# Side-chain changes in a minibinder against a subclass B3 metallo-beta-lactamase

The target was a subclass B3 metallo-beta-lactamase.

Target sequence: MRAAIAVLLAMTPMGSADAQRRADPLTRPIVGDHTAEWLAPRPPVRVFGNSYLVGFGGLNVALIDTGKGLILIDGALPQAAPAILANVAKLGFRPRDIRYILSTEPHFDHAGGIAALARDTGATVVASVRGAEGLRSGRLAADDPQRGYDSRFPAVGTVKVMRDGEVLRLGSVAIRAEATPGHTMGSMSWSWRSCARAQCRAIVFASSLNPVSADGYRYTVAAGRPIVAAFARSHARMRRIPCDILITAHADQGGRTDRFRTEAGACQAYAAASGQALATRLREERSR

Starting binder: MTKEEKLKRLEAIREIYEEAKDEFADEVDRNDDGGEWSEEDLDILIDYFDIEKELTKEILKLRR

Computed backbone of the complex, before any changes:
């Protein structure tokens, strides 16, 4: 009887790893129209120097090796968290060396995996003031243009706040918080430099800068005024950030399918395309 | 006008234009009184975004 119980216990944990993962509330899948495209598997890739991508074909997740630990940016969907950590390991890094997880926006497609990633790495989660509110709640803010979707994602218990212009320093890396509200009022872009030998490049991980709303939402009513003003300031900010390499949170933003952009003026083109998307939306609302 | 001269002029125009857009955005934010957007404010916002796209397009074309 003792030998049979020991054999069952030893086999049960190993044979049920997939069932335990499916039962895990922090990685329970969120499925939608774009999930397969967003989570299309991609090998991890070096961007430049100590900076890498560890995400997917549709959703970018960045990894930075600081020499004193790792920094991760975004977490995709909840079910994506194990694959992100597997990609980190494929690069030869230890997931337990992740010290910080930076968030661009408190939406399920970028923040959904952050709770599981934080649990499994022990990393400190970092966001804007409004981003931290959304991450702690796992819900959409009242002023979120997408609030009508009523989307939810696993809440993050502890979130460190960074304000616009503040710098997070770890090892050889200084990451600057670049507030880019509009898409959400908590949206944050992140900028840093990566070096290879004597050459350094300015890298921007940009939040979404385009208008996306649930049905029936209007930017042109009174509640939309601060959001449109925030967009305008954020587009201007994106044009001025030092930017040799652009990584967008959605890989295809700016009209390209590449995972990151290195052409001159990529951040300026991204801001201009996003501003045009807003102008198109405002024009459409007027004609209704 | 040379390509380089045209690029410098367009970049200077865009900088002035961006300053004007930033000032307008700040004014709209300060005037958030719970009222609806005026037709004139919407026209101004749409024009800023449309013109900025055209300026950026021309600048990037010249940088090649």
């Amino acid at each position: 009887m003792r030998a049979a119980i020991a054999v069952l216990l030893a086999m049960t944990p190993m044979g049920s790893a997939d069932a335990q993962r499916r039962a895990d509330p922090l990685t329970r899948p969120i499925v939608g129209d774009h999930t397969a495209e967003w989570l299309a598997p991609r090998p991890p890739v070096r961007v430049f120097g100590n900076s890498y991508l560890v995400g997917f074909g549709g959703l970018n997740v960045a990894l930075i090796d600081t020499g004193k630990g790792l920094i991760l940016i975004d977490g995709a969907l909840p079910q994506a968290a194990p694959a992100i950590l597997a990609n980190v390991a494929k690069l030869g890094f230890r997931p337990r060396d992740i010290r910080y997880i930076l968030s661009t926006e408190p939406h399920f497609d970028h923040a959904g995996g952050i709770a599981a990633l934080a649990r499994d790495t022990g990393a400190t989660v970092v966001a804007s003031v409004r981003g931290a509110e959304g991450l702690r709640s796992g819900r959409l803010a009242a002023d979120d243009p997408q609030r009508g979707y009523d989307s939810r994602f696993p809440a993050v218990g502890t979130v460190k706040v960074m304000r616009d212009g503040e710098v997070l320093r770890l090892g050889s890396v200084a990451i600057r918080a670049e507030a880019t509200p509009g898409h959400t009022m908590g949206s944050m872009s992140w900028s840093w430099r990566s070096c290879a030998r004597a050459q350094c490049r300015a890298i921007v991980f940009a939040s979404s800068l385009n208008p996306v709303s649930a049905d029936g939402y209007r930017y042109t009513v009174a509640a939309g005024r601060p959001i449109v003003a925030a967009f305008a300031r954020s587009h201007a900010r994106m044009r001025r950030i030092p930017c040799d390499i652009l990584i967008t949170a959605h890989a295809d933003q700016g009209g390209r399918t590449d995972r990151f952009r290195t052409e001159a003026g990529a951040c300026q083109a991204y801001a201009a395309a996003s501003g045009q998307a807003l102008a198109t939306r405002l024009r459409e609302e007027r004609s209704r | 006008m040379t390509k380089e001269e045209k690029l410098k002029r367009l970049e200077a125009i865009r900088e002035i234009y961006e300053e004007a857009k930033d000032e307008f955005a700040d004014e709209v934010d300060r005037n958030d009184d719970g009222g609806e957007w005026s037709e004139e404010d919407l026209d101004i916002l749409i024009d800023y975004f449309d013109i900025e796209k055209e300026l950026t397009k021309e600048i990037l074309k010249l940088r090649r």

All structures and binding effects described here, however plausible, were predicted rather than measured.

## E36R+L60F

In the starting binder, the first reference, loop residue Glu36 grazed target Thr220, Ala222 and Arg225, while Leu60 in helix 2 rested on target Gly265. With both changes, the complex was predicted to form less readily, and the reference stood. The mutant could not be placed reliably. Arg36 may have been repelled by target Arg225, but the two changes were not tested separately.

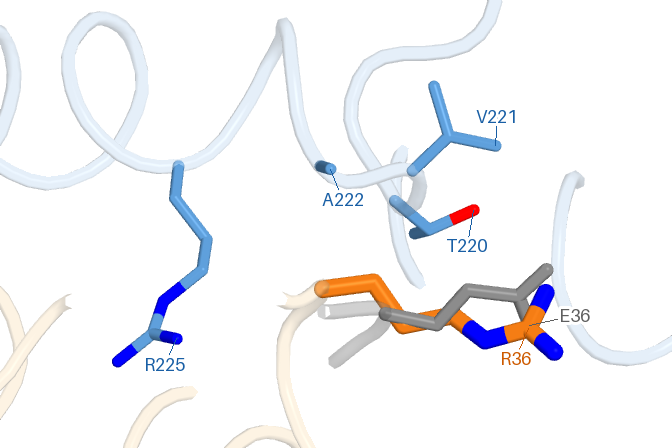
E36R beside target Thr220, Val221, Ala222 and Arg225, with the old side chain gray, the new one orange and target residues blue. Only one of the repeated predictions is pictured each time, with dashes for its possible hydrogen bonds; the text counts only contacts that most of the models share.

## F49L

Binder Phe49, in helix 2, lay against target Ala232, Gly275, Leu278 and Ala279. On making F49L, predicted binding went up, and this mutant became the reference. Leu49 kept these contacts except Ala232, and the backbone of binder Val28 gained a hydrogen bond to target Arg225, although bonds to target Gln268 and Gln276 were lost. A smaller nonpolar side chain may have let the helix settle more comfortably.

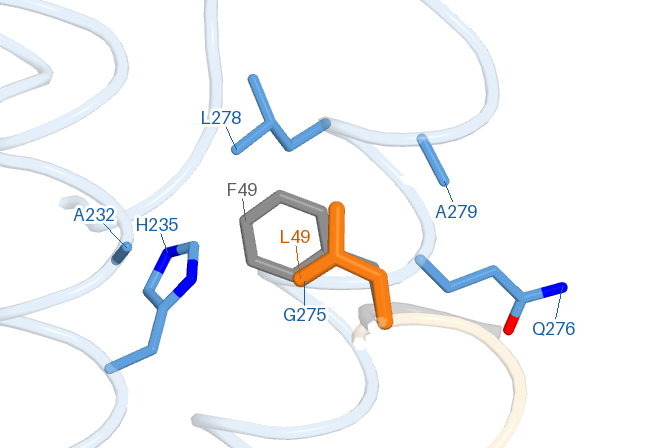
F49L among target Ala232, His235, Gly275, Gln276, Leu278 and Ala279.

## K53Y

One turn further along, binder Lys53 touched target Gln276. The K53Y variant was predicted to bind better and was carried forward. Tyr53 also covered target Ala272, and the hydrogen bonds from binder Arg14 to target Gln268 and binder Asp50 to target Gln276 returned. The ring probably suited this shallow surface better than a flexible, charged chain.

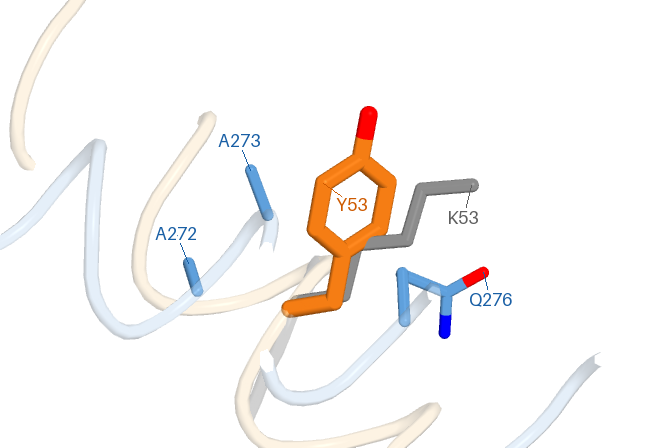
K53Y with target Ala272, Ala273 and Gln276.

## D32E

Asp32, in the binder's loop, leaned on target Arg225. Relative to the reference, modelled binding deteriorated with D32E, which was discarded. Glu32 had no lasting contact with the target, and binder Leu42 lost touch with target Leu282. Since the charge was preserved, the extra length was the likelier problem.

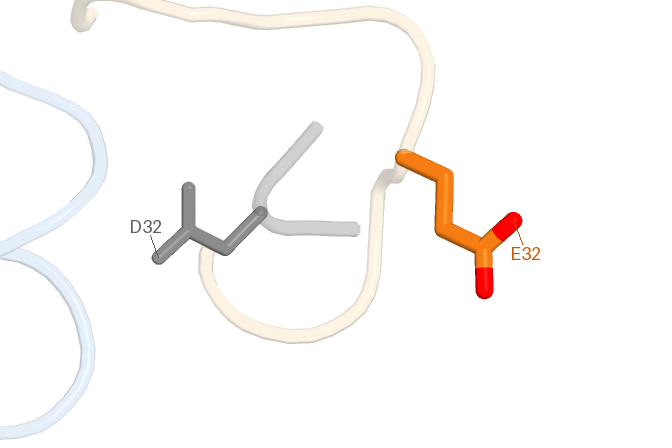
D32E, with the old binder overlaid on the new pose and no target residue near enough to draw.

## I46F

Binder Ile46, in helix 2, sat against target Leu282 and Arg283. After I46F, the complex was expected to form far less readily, so isoleucine was retained. No trustworthy binding arrangement emerged. Although this left the cause uncertain, a rigid ring may have been too bulky where the helices met.

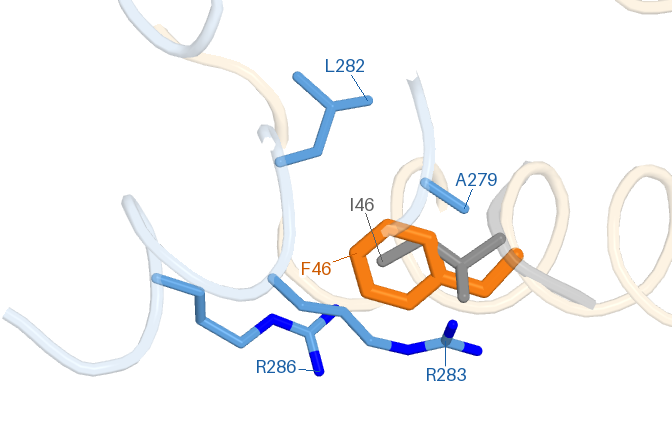
I46F near target Ala279, Leu282, Arg283 and Arg286.

## L60Y

Binder Leu60 now contacted target Gly265 and Ala269. With L60Y, computed binding stayed about level, and the reference was unchanged. Tyr60 added packing against target Glu263 and hydrogen bonds to target Arg261 and the backbone of Ala266. Such bonds at the interface edge may merely have replaced bonds to water. This tolerance of a ring hinted that E36R had been the costlier partner of L60F.

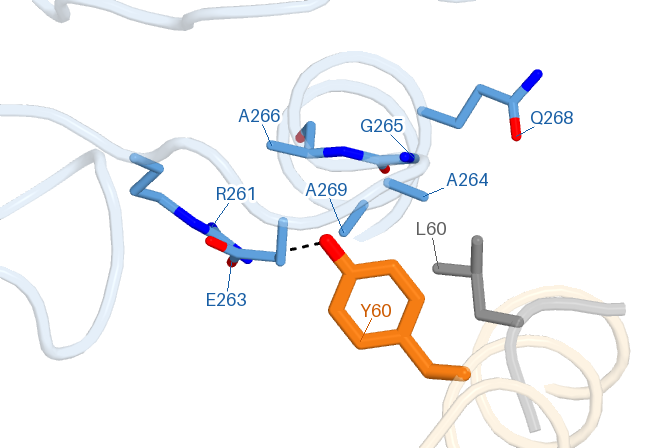
L60Y with target Arg261, Glu263, Gly265, Ala266, Ala269 and their neighbours.

## E18Q+Y53D

Binder Glu18, in helix 1, touched target Ala236 and formed a salt bridge with target Arg239; binder Tyr53 covered target Ala272 and Gln276. The double variant was predicted to bind much worse and was set aside. Gln18 still touched Arg239 without the salt bridge, Asp53 reached only Gln276, and the hydrogen bonds of binder Arg14 and Asp50 disappeared. The loss of charge pairing, of aromatic cover, or of both could have been responsible.

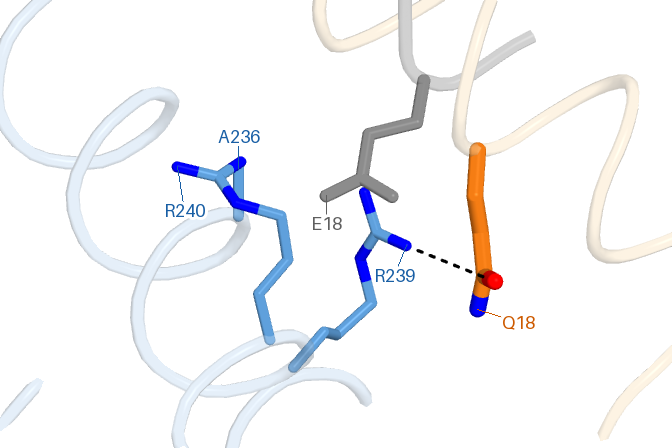
E18Q facing target Ala236, Arg239 and Arg240.

## D22I+Y53W

Binder Asp22, in helix 1, formed a salt bridge with target Arg240, and binder Tyr53 again lay over target Ala272 and Gln276. Modelled binding improved greatly with this pair, giving a new reference. Ile22 packed against target Ala232 and Arg233, while Trp53 extended to target Ala273. Binder Glu15 took over the pairing with Arg240, though salt bridges from binder Asp29 and Glu39 were lost. Greater nonpolar burial was a plausible explanation, but neither change could be credited alone.

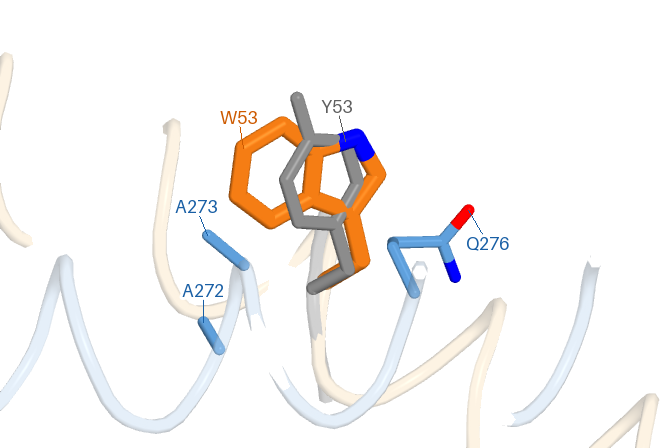
Y53W over target Ala272, Ala273 and Gln276.

## K21R

Binder Lys21, in helix 1, rested on target Ala232. With K21R, the complex was predicted to form about as readily, and lysine was kept. Arg21 hydrogen-bonded to the Ala232 backbone, while binder Ile22 shifted from that residue to target Ala236. The change apparently traded contacts of similar worth.

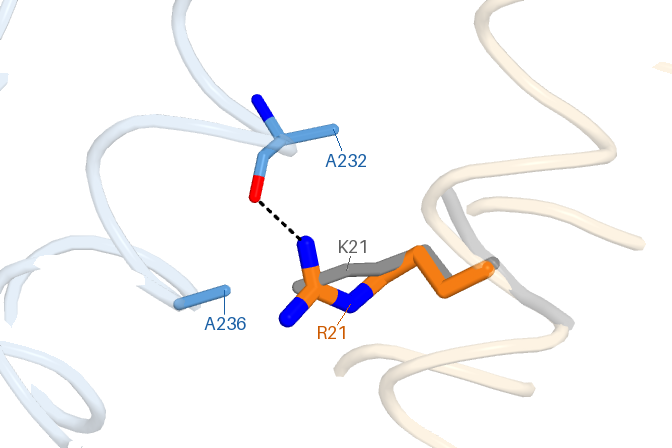
K21R beside target Ala232 and Ala236.

## T56V

Binder Thr56, in helix 2, touched target Ala272. When it became valine, expected binding went down, and the change was dropped. Val56 additionally reached target Gln268, but binder Arg14 lost its hydrogen bond to that residue, and binder Glu15 lost its salt bridges to target Arg239 and Arg240. Other polar contacts formed, so the balance was unclear; replacing a hydroxyl with a methyl may have unsettled this polar neighbourhood.

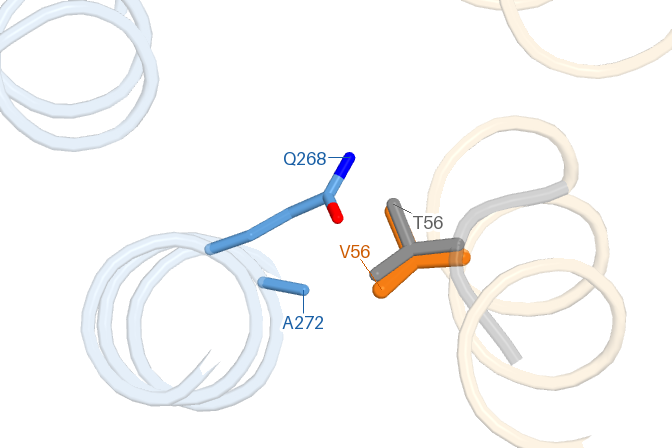
T56V next to target Gln268 and Ala272.

## L45F+W53Y

In binder helix 2, Leu45 contacted target Leu282, and Trp53 spanned target Ala272, Ala273 and Gln276. The L45F+W53Y variant was computed to bind better and replaced the reference. Phe45 reached target Val228, Ala232 and Leu278 as well as Leu282, whereas Tyr53 gave up Ala273. Fuller occupation of the hydrophobic patch by Phe45 was a reasonable, though unisolated, explanation. Tryptophan at position 53 was evidently dispensable in this combination.

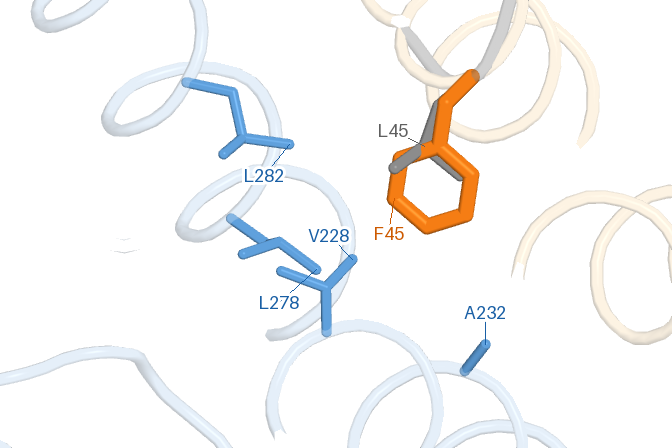
L45F among target Val228, Ala232, Leu278 and Leu282.

## E39D+I44Q

Neither Glu39 nor Ile44, both in binder helix 2, made persistent contact with the target. Predicted binding was essentially unchanged by E39D+I44Q, and the pair was not adopted. Asp39 formed a salt bridge with target Arg286, while Gln44 remained unengaged. The bridge may have added little because binder Asp43 already paired with that arginine in the reference.

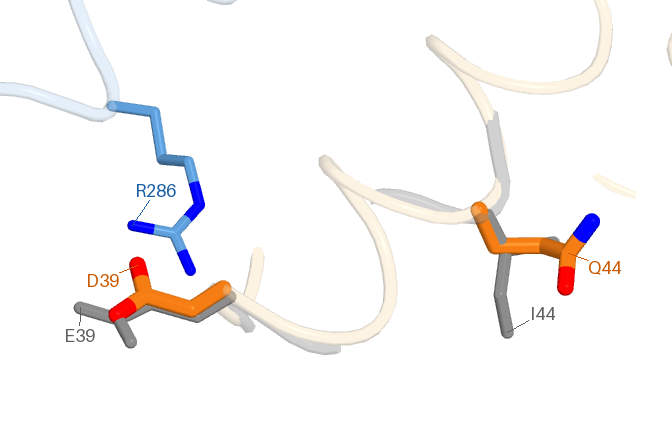
E39D+I44Q with target Arg286.

## E52D

Binder Glu52, in helix 2, had bridged to target Arg239 in the starting design but no longer engaged the target consistently. After E52D, the complex was expected to form about as readily, and the reference remained. Asp52 was equally detached, which probably explained why shortening it mattered little.

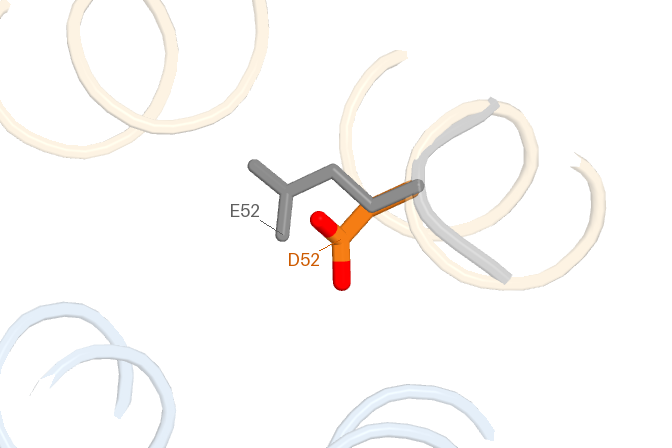
E52D, with no target residue close enough to be shown.

## G34V

Gly34, in the binder's loop, only brushed target Ala222. With G34V, predicted binding held roughly steady, and glycine stayed. The Val34 backbone hydrogen-bonded to target Arg225, but the backbones of binder Val28 and Glu36 ceased to do so. The loop seemed to have rearranged its grip without net benefit.

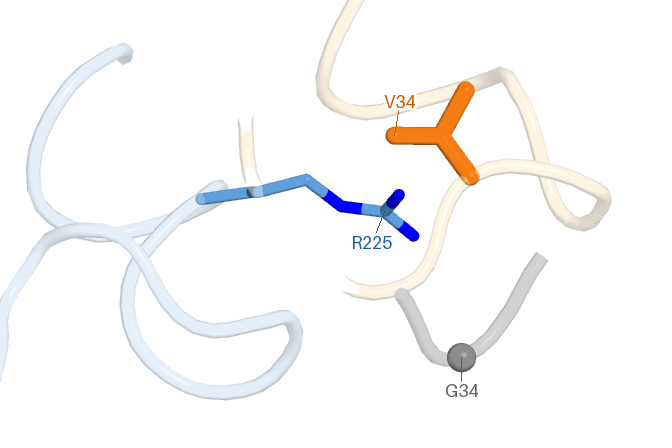
G34V near target Arg225, with the old binder overlaid on the new pose.

## The resulting design

The best design was the reference established by L45F+W53Y. It differed from the start by D22I+L45F+F49L+K53Y, had a confidently modelled interface, and was predicted to bind far better.

Final binder: MTKEEKLKRLEAIREIYEEAKIEFADEVDRNDDGGEWSEEDLDIFIDYLDIEYELTKEILKLRR

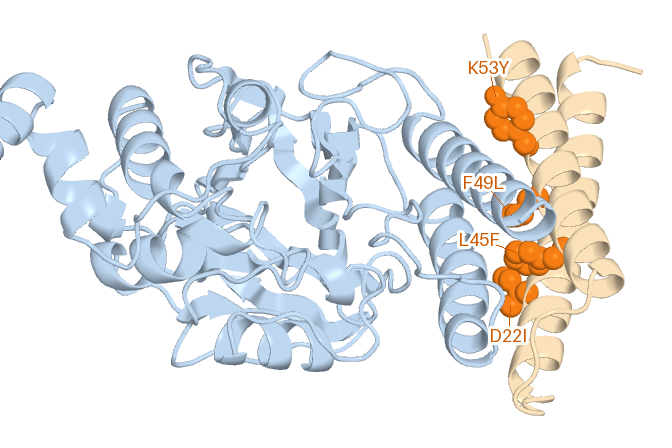
The whole final complex, with the target pale blue, the binder pale orange and side chains that differ from the start as orange spheres.

## What the predictions favored

The predictions favored a nonpolar core in binder helix 2, sized position by position: Phe45, Ile46 and Leu49 against the target surface formed by Val228, Ala232, Leu278, Ala279 and Leu282. They also favored an aromatic residue at binder position 53 over target Ala272 and Gln276. Ile22 extended the packing in the best design, although, like Phe45, it was never tested alone.

Around this core, binder Glu15, Glu18, Asp26, Asp43 and Asp50 paired with target arginines. The binder's loop held target Arg225 through Asp33 and backbone hydrogen bonds, while binder Trp37 lay against target Thr220 and Val228.

The binder changes to avoid, on these predictions, were phenylalanine at 46 or 49, glutamate at 32, valine at 56, and the pairs E36R+L60F and E18Q+Y53D. Extra polar contacts at the periphery brought no clear predicted gain.